# Side-chain changes in a minibinder against a GGDEF-like protein

A tyrosine on a target loop, just ahead of a strand phenylalanine, marked the binding site, which extended across neighboring helices. The target was a diguanylate cyclase (GGDEF)-like protein from Micromonosporaceae, possibly a single domain of it, and the binder was a helical protein of 91 residues. All structures and effects reported here were predicted by modelling and remain experimentally unverified.

Target sequence: MRLLTAVALGILLGRLTSRPRIRRLTDNITATRALLRAAQHAGNHDSLTGLPNRSCAEQFYVQRAEIDRHPTVLALVDLDRFKTFNDTYGHHVGDTVIRTAADRLSTIAQEAYGFAARLSGDEFLLVLPAAEITAVTEALDHLTDPATLYTDDGEITVRLQASAGITVNDGTDLITFADMLHRADIALHHAKHRRGTCVTYEPRMRMPRNAERHGPRRRDQHPTA

Starting binder: NDDEDDEMAEYIQDLLDRLQDLILEFSKLPPDDPEYNDKLDEAIDLMVEIKELLVEGIAKNKKKFEKYLARFHYLYFILSLIVEQKEEEKK

Folding the sequences together gives this model.
């Protein structure tokens, strides 16, 4: 149902006199988590973490930035040294690392009225209103909080670390989700040289040929990303 | 002026809080519940009202109303995901 235009517009007067502000702060975070949980289904979320998947994040970006032209930030986040955790402690500990990262990234994204999504493995995506660009740094800082992992040899405490590539659409031009992701990937490549950092995409940035994510060179296919 | 904008922003915030609660209530209804369509219509009617106020607010003071617009888009998108899931369950 399109639900266009039932022209009912006249409730303004009854609402101006209430005491409106006290109830909302303490319930909002709990309600936002409940709403995200209620929206989950197999086609729109990652089963390991419960985060939105790439398709869901793309839908949000398309609605916000391509259709409504609102300024939007996209950040591609990659956990530093995740393969080392898997190789050292096994896949079950690696899954715990992924769930911990997902929860921490999602908390910050939800507070910014954006989405954290899991793309694959140890890669995550933040799609945020551009006014909330500092939430990317806050999310990376939150990842470094101590995390307890339970290994075959007992309990360990670690601090996760991640690198991020950031792309900004300021709302003046149409930039597709694929282009935003590609730019974020370029910026992420530069961020990985320093580990634990954010780099914002700039038009002069280039991806070296041997750092391309799609593997060895073949006939020209236009990359996805 | 500024006082009118503050009152309007506070009213929009109250409506957004109500919309959030309404979406959560709707999310708990099975798709064959007799109140399903009425609750969805109630949420949609509220969203129309909020959108009209936000259009006016953004035109008057974009910076003040931008965060409420961001919250509105977030809630709208969440509802659309919930509806999509429930309609798939109906078969």
């Amino acid at each position: 149902m399109r639900l266009l235009t039932a022209v009912a517009l006249g409730i303004l007067l009854g609402r101006l006199t209430s005491r409106p502000r006290i109830r909302r702060l303490t319930d909002n975070i709990t309600a936002t988590r409940a709403l995200l949980r209620a929206a989950q289904h197999a086609g729109n979320h990652d089963s390991l973490t419960g985060l939105p998947n790439r398709s869901c994040a793309e839908q949000f970006y398309v609605q916000r930035a391509e259709i409504d032209r609102h300024p939007t930030v996209l950040a591609l986040v990659d956990l530093d040294r995740f393969k080392t955790f898997n190789d050292t402690y096994g896949h079950h500990v690696g899954d715990t690392v992924i769930r911990t990262a997902a929860d921490r990234l999602s908390t910050i994204a939800q507070e910014a009225y954006g989405f954290a999504a899991r793309l694959s493995g140890d890669e995550f995506l933040l799609v945020l209103p551009a006014a909330e660009i500092t939430a990317v740094t806050e999310a990376l800082d939150h990842l470094t909080d101590p995390a307890t992992l339970y290994t075959d040899d007992g309990e360990i405490t670690v601090r996760l670390q991640a690198s991020a590539g950031i792309t900004v659409n300021d709302g003046t031009d149409l930039i597709t989700f694929a282009d935003m992701l590609h730019r974020a990937d370029i910026a992420l490549h530069h961020a990985k040289h320093r580990r634990g950092t954010c780099v914002t995409y700039e038009p002069r940035m280039r991806m070296p040929r041997n750092a391309e994510r799609h593997g060895p060179r073949r006939r020209d296919q236009h990359p996805t990303a | 002026n500024d006082d009118e904008d503050d009152e309007m922003a506070e009213y929009i915030q109250d409506l957004l809080d109500r919309l959030q609660d309404l979406i959560l209530e709707f999310s708990k209804l099975p798709p064959d519940d007799p109140e399903y369509n009425d609750k969805l219509d109630e949420a949609i009617d509220l969203m129309v009202e909020i959108k009209e106020l936000l259009v006016e607010g953004i035109a008057k003071n974009k910076k003040k109303f931008e965060k409420y617009l961001a919250r509105f888009h977030y809630l709208y998108f969440i509802l659309s995901l919930i509806v999509e899931q429930k309609e798939e369950e109906k078969k």

The binder's first helix lay against target residues from Arg24 to Leu35, while its third ran from target Tyr113 across Phe115 to His41. Each round changed the best design so far and was compared with it.

## Round 1: Tyr74Trp and Ile78Tyr

Our calculations indicated that Tyr74Trp with Ile78Tyr strongly disfavored complex formation. Binder Tyr74 had rested against target Thr32, Tyr113, Gly114 and Phe115, and Ile78 one turn away against Leu35 and Phe115. The variant could not be placed reliably on the target. Two larger side chains may have crowded this patch, and both were discarded.

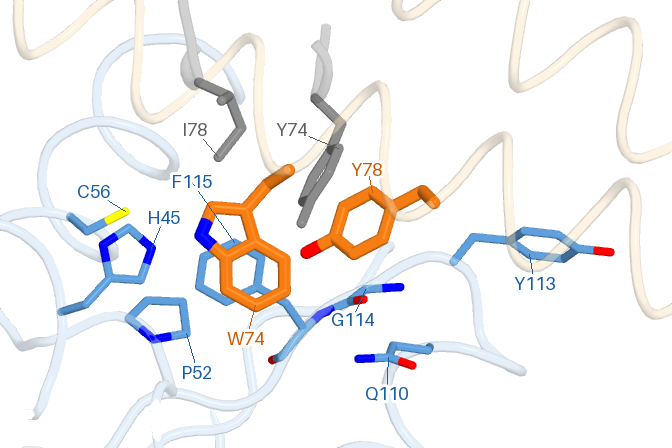
Tyr74Trp and Ile78Tyr near target Tyr113, Gly114 and Phe115, with old side chains gray, new ones orange and target residues blue. Dashes in these pictures mark polar contacts in a single prediction; the description keeps to bonds found in a majority of the models.

## Round 2: Tyr11Leu and Tyr74Arg

After Tyr11Leu and Tyr74Arg, the binder was predicted to bind much more loosely, and no dependable arrangement of the complex emerged. Binder Tyr11, in the first helix, had made no steady target contact. A flexible, charged arginine plausibly fitted less well than the Tyr74 ring beside target Tyr113 and Phe115, although Leu11 could also have affected the fold. Neither was kept.

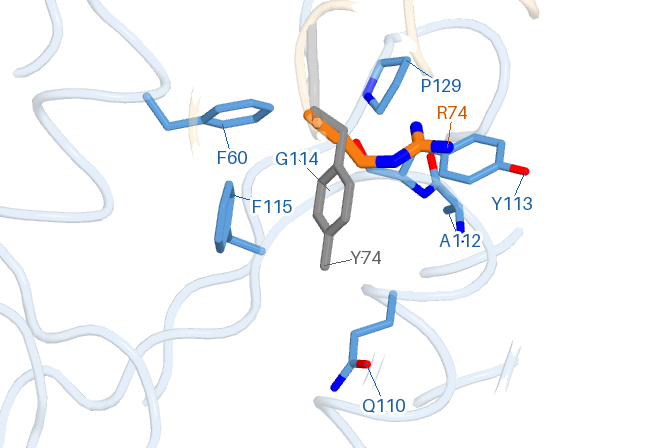
Tyr74Arg, superposed on the earlier complex, near target Tyr113, Gly114 and Phe115.

## Round 3: Leu24Phe and Gln85Leu

For the Leu24Phe and Gln85Leu variant, the computed strength of binding shrank sharply. Binder Leu24 had met target Ala34 and Leu35, while Gln85, late in the third helix, lay against His41. The variant's position was uncertain, so either added bulk at 24 or lost polarity at 85 could have been responsible. The pair was dropped.

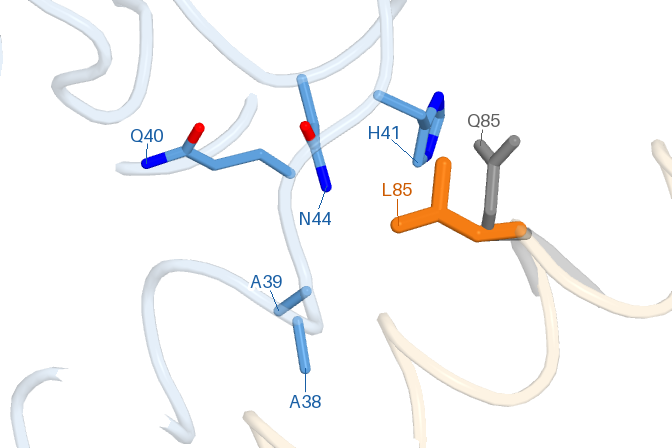
Gln85Leu, superposed on the earlier complex, near target Gln40, His41 and Asn44.

## Round 4: Asn1Ser and Ile23Met

Our calculations indicated that Asn1Ser with Ile23Met strongly favored complex formation, and both were carried forward. Binder residue 1 had no steady target contact before or after. Met23 lay against target Leu35, as Ile23 had. Elsewhere, binder Ala70 gained contact with target Tyr113, and Leu24 lost Ala34. Unbranched, flexible methionine may have settled more easily against Leu35, but the two changes were not tested separately.

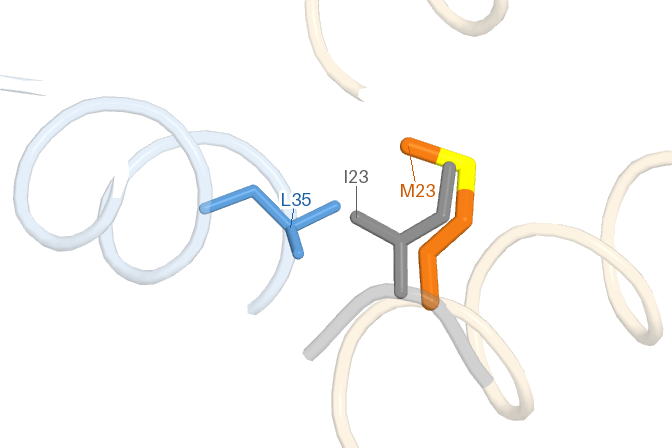
Ile23Met beside target Leu35.

## Round 5: Ala70Phe and Phe77Leu

After Ala70Phe and Phe77Leu, the binder was expected to bind far more loosely and had no well-defined placement. Both positions were in the third helix, where Ala70 had sat against target Tyr113 and Pro129, and Phe77 among Cys56, Gln59, Phe60 and Phe115. A ring at 70 may have been too large, and leucine may have underfilled the aromatic pocket. Both were set aside.

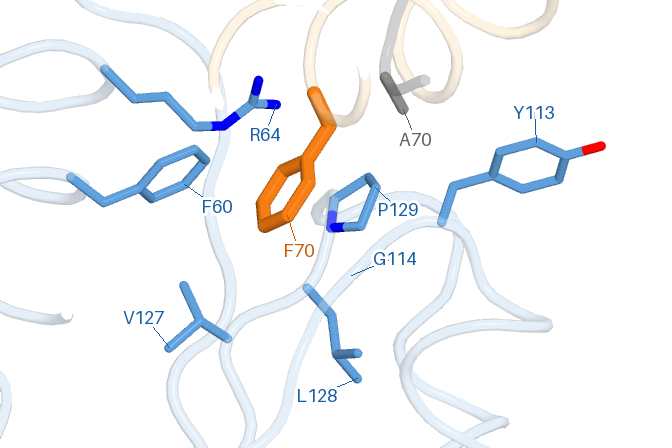
Ala70Phe near target Phe60, Tyr113 and Pro129.

## Round 6: Asp17Ser and Gln85Asn

For the Asp17Ser and Gln85Asn variant, predicted binding strength fell steeply, leaving the geometry of the complex unresolved. Binder Asp17, in the first helix, had formed a salt bridge with target Arg24, which neutral serine could not reproduce. Asparagine preserved the amide of Gln85 but offered less reach toward target His41. Either loss could have mattered, and neither change was retained.

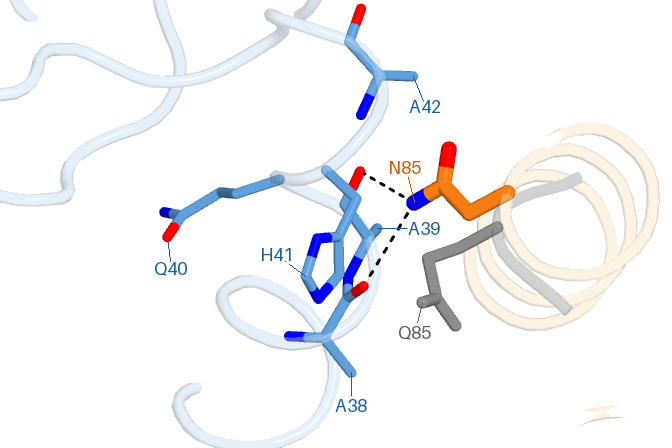
Gln85Asn near target Ala39, Gln40 and His41.

## Round 7: Ser27Ile and Phe72Tyr

Our calculations indicated that Ser27Ile with Phe72Tyr was roughly neutral toward complex formation. Binder Ser27, in the first helix, had only grazed target Ala38, whereas isoleucine lay against both Leu35 and Ala38. Binder residue 72 made no steady target contact in either form. The added nonpolar contact brought no evident net benefit, and the pair was not adopted.

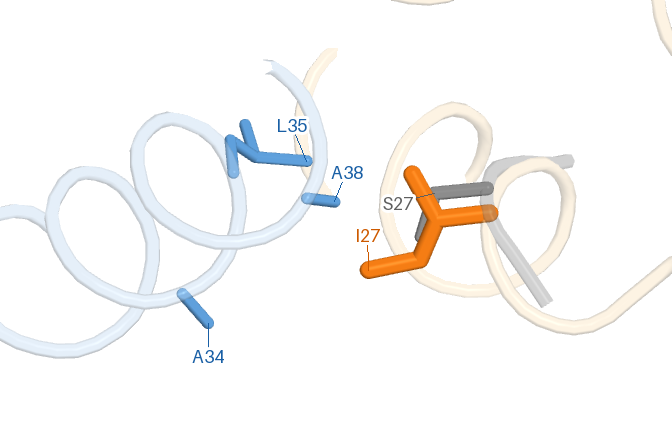
Ser27Ile beside target Ala34, Leu35 and Ala38, with the old binder superposed on the new complex.

## Round 8: Phe77Ala and Gln85Met

After Phe77Ala and Gln85Met, modelled binding was much looser, with no trustworthy orientation on the target. Alanine removed the binder ring that had sat between target Phe60 and Phe115, probably leaving a cavity. Methionine also removed the amide beside target His41, so the loss could not be assigned to position 77 alone. Both were discarded.

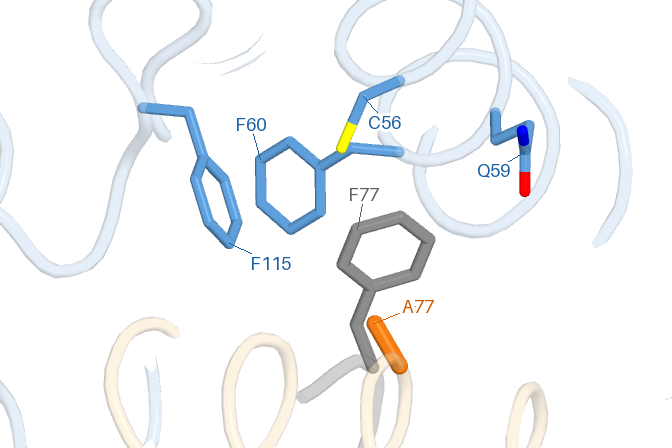
Phe77Ala, superposed on the earlier complex, among target Cys56, Gln59, Phe60 and Phe115.

## Round 9: Ile78Thr and Ile82Val

For the Ile78Thr and Ile82Val variant, the expected strength of binding shrank greatly. Binder Ile78 had by now rested against target Leu35 and Leu36, and Ile82 against Ala38 and Ala39. The variant could not be positioned with certainty. Shortening both side chains and adding a hydroxyl probably weakened the fit to this nonpolar helix face, and the isoleucines were retained.

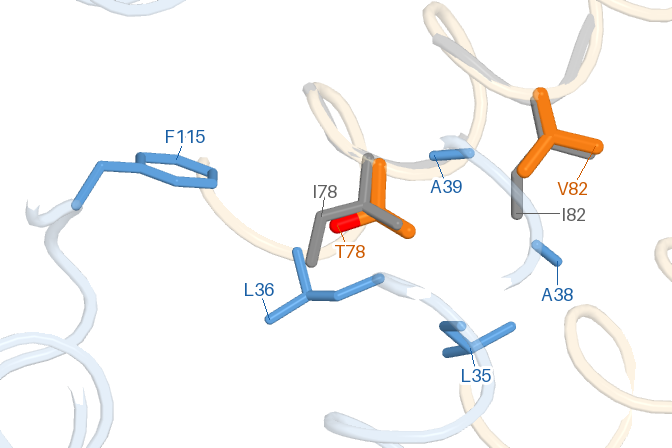
Ile78Thr and Ile82Val, superposed on the earlier complex, near target Leu35, Leu36, Ala38 and Ala39.

## Round 10: Tyr76Arg

Our calculations indicated that Tyr76Arg favored complex formation, and it was carried forward. Binder Tyr76, in the third helix, had only brushed target Gln63. Arginine instead formed a salt bridge with target Asp68. Its length and positive charge appeared to turn a marginal position into a useful one.

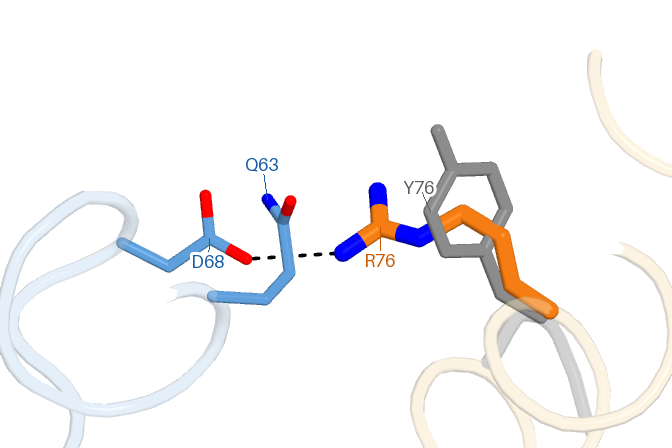
Tyr76Arg near target Gln63 and Asp68.

## Round 11: Arg71Met and Phe77Met

After Arg71Met and Phe77Met, the binder was predicted to bind far more loosely, and its placement became unreliable. Binder Arg71 had lain against target Tyr113, and Phe77 in the pocket lined by Phe60 and Phe115. The methionines removed a positive charge and a flat aromatic surface, either of which might have been needed. Neither was kept.

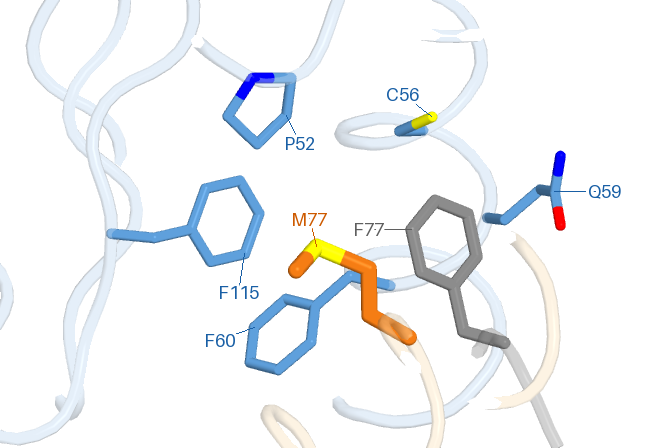
Phe77Met among target Cys56, Gln59, Phe60 and Phe115.

## Round 12: Lys67Arg and His73Val

For the Lys67Arg and His73Val variant, the computed strength of binding grew, and both third-helix changes were adopted. Binder Arg67 preserved the lysine's contact with target Tyr113 and salt bridge to Glu132, and added a hydrogen bond to the Glu111 backbone. Val73 gave up the histidine's hydrogen bond to target His70 and only skimmed Phe60, Arg64 and His70, while binder Leu69 came to rest against His70. Arginine's additional hydrogen-bond donors may have helped, but its contribution was not isolated.

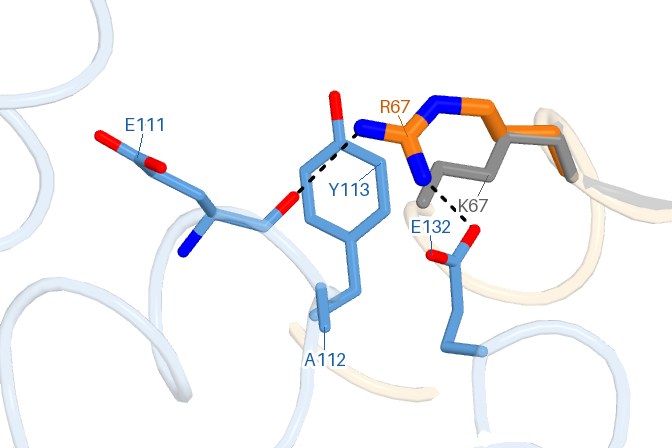
Lys67Arg near target Glu111, Tyr113 and Glu132, with the old binder superposed on the new complex.

## Round 13: Arg71Met

Our calculations indicated that Arg71Met alone strongly disfavored complex formation, so it was dropped. Binder Met71 still lay against target Tyr113. Binder Leu81 lost contact with target Cys56, while Gln20 gained Leu35 and Val73 gained His70. These shifts did not readily explain so large a loss, though arginine's charge may have suited the tyrosine ring. This change could also have accounted for round 11.

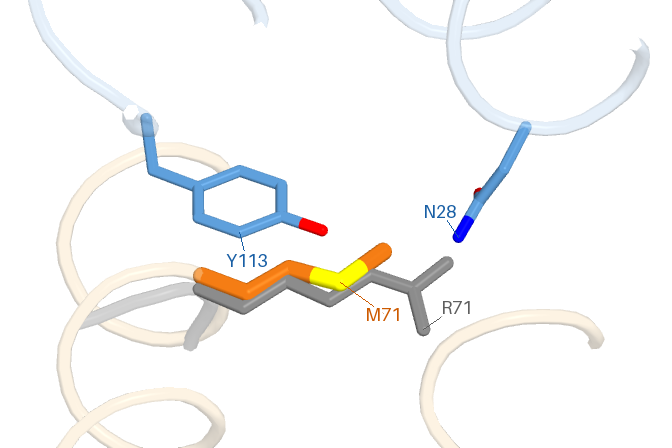
Arg71Met near target Asn28 and Tyr113.

## Round 14: Gln13Arg

After Gln13Arg, the binder was expected to bind about as before, and the change was not kept. Binder Gln13, in the first helix, had made only glancing contact with target Arg24, and arginine made no steady contact. The position was probably too peripheral for the added charge to matter.

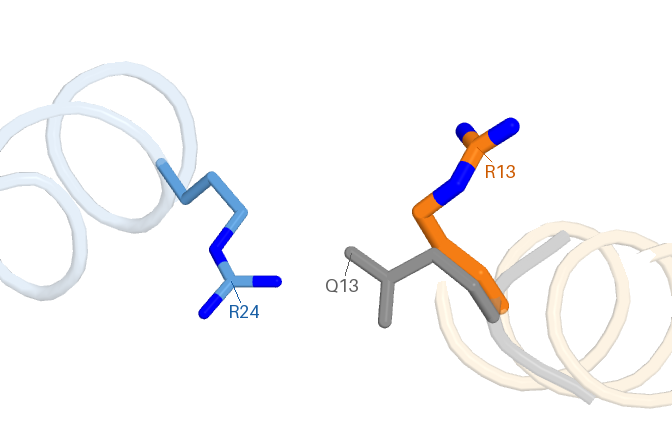
Gln13Arg near target Arg24.

## Round 15: Ala70Leu

For the Ala70Leu variant, predicted binding strength dropped sharply, and the change was rejected. Binder Ala70 had fitted against target Tyr113 and Pro129, whereas the leucine variant yielded no credible placement. Together with the phenylalanine of round 5, this suggested little room for a bulky side chain there.

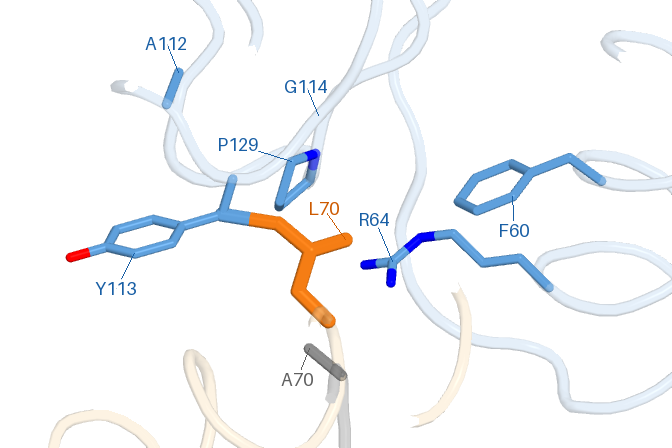
Ala70Leu near target Tyr113, Gly114 and Pro129.

## The final design and the preferences of the site

The best design was that of round 12, carrying Asn1Ser, Ile23Met, Lys67Arg, His73Val and Tyr76Arg. It was predicted to bind far better than the starting design, through a confidently modelled interface.

Final binder: SDDEDDEMAEYIQDLLDRLQDLMLEFSKLPPDDPEYNDKLDEAIDLMVEIKELLVEGIAKNKKKFERYLARFVYLRFILSLIVEQKEEEKK

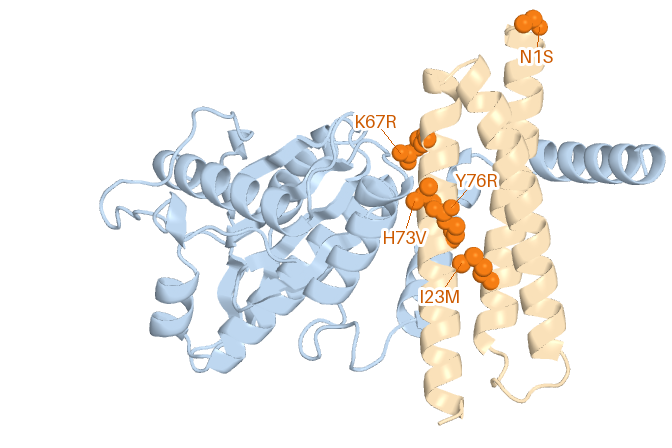
The final complex, with the target pale blue, the binder pale orange and side chains differing from the start as orange spheres.

The predictions favored a nonpolar center, with aromatic binder residues Tyr74 and Phe77 around target Phe115, and Met23, Leu24, Ile78, Leu81 and Ile82 along the target helix from Ala31 to Ala39. Around it they favored binder Arg67 at target Glu111 and Glu132, Asp17 opposite Arg24, and Gln85 beside His41. Where tested, these preferences rested on paired changes and were less certain individually.

Single changes gave the clearest guidance: the predictions favored binder Arg76 reaching target Asp68, Arg71 against Tyr113, and a small alanine at 70 beside Tyr113 and Pro129. They argued against bulk at 70, against methionine at 71 and, more tentatively, against resizing or adding polarity to the side chains at 74, 77, 78 and 82.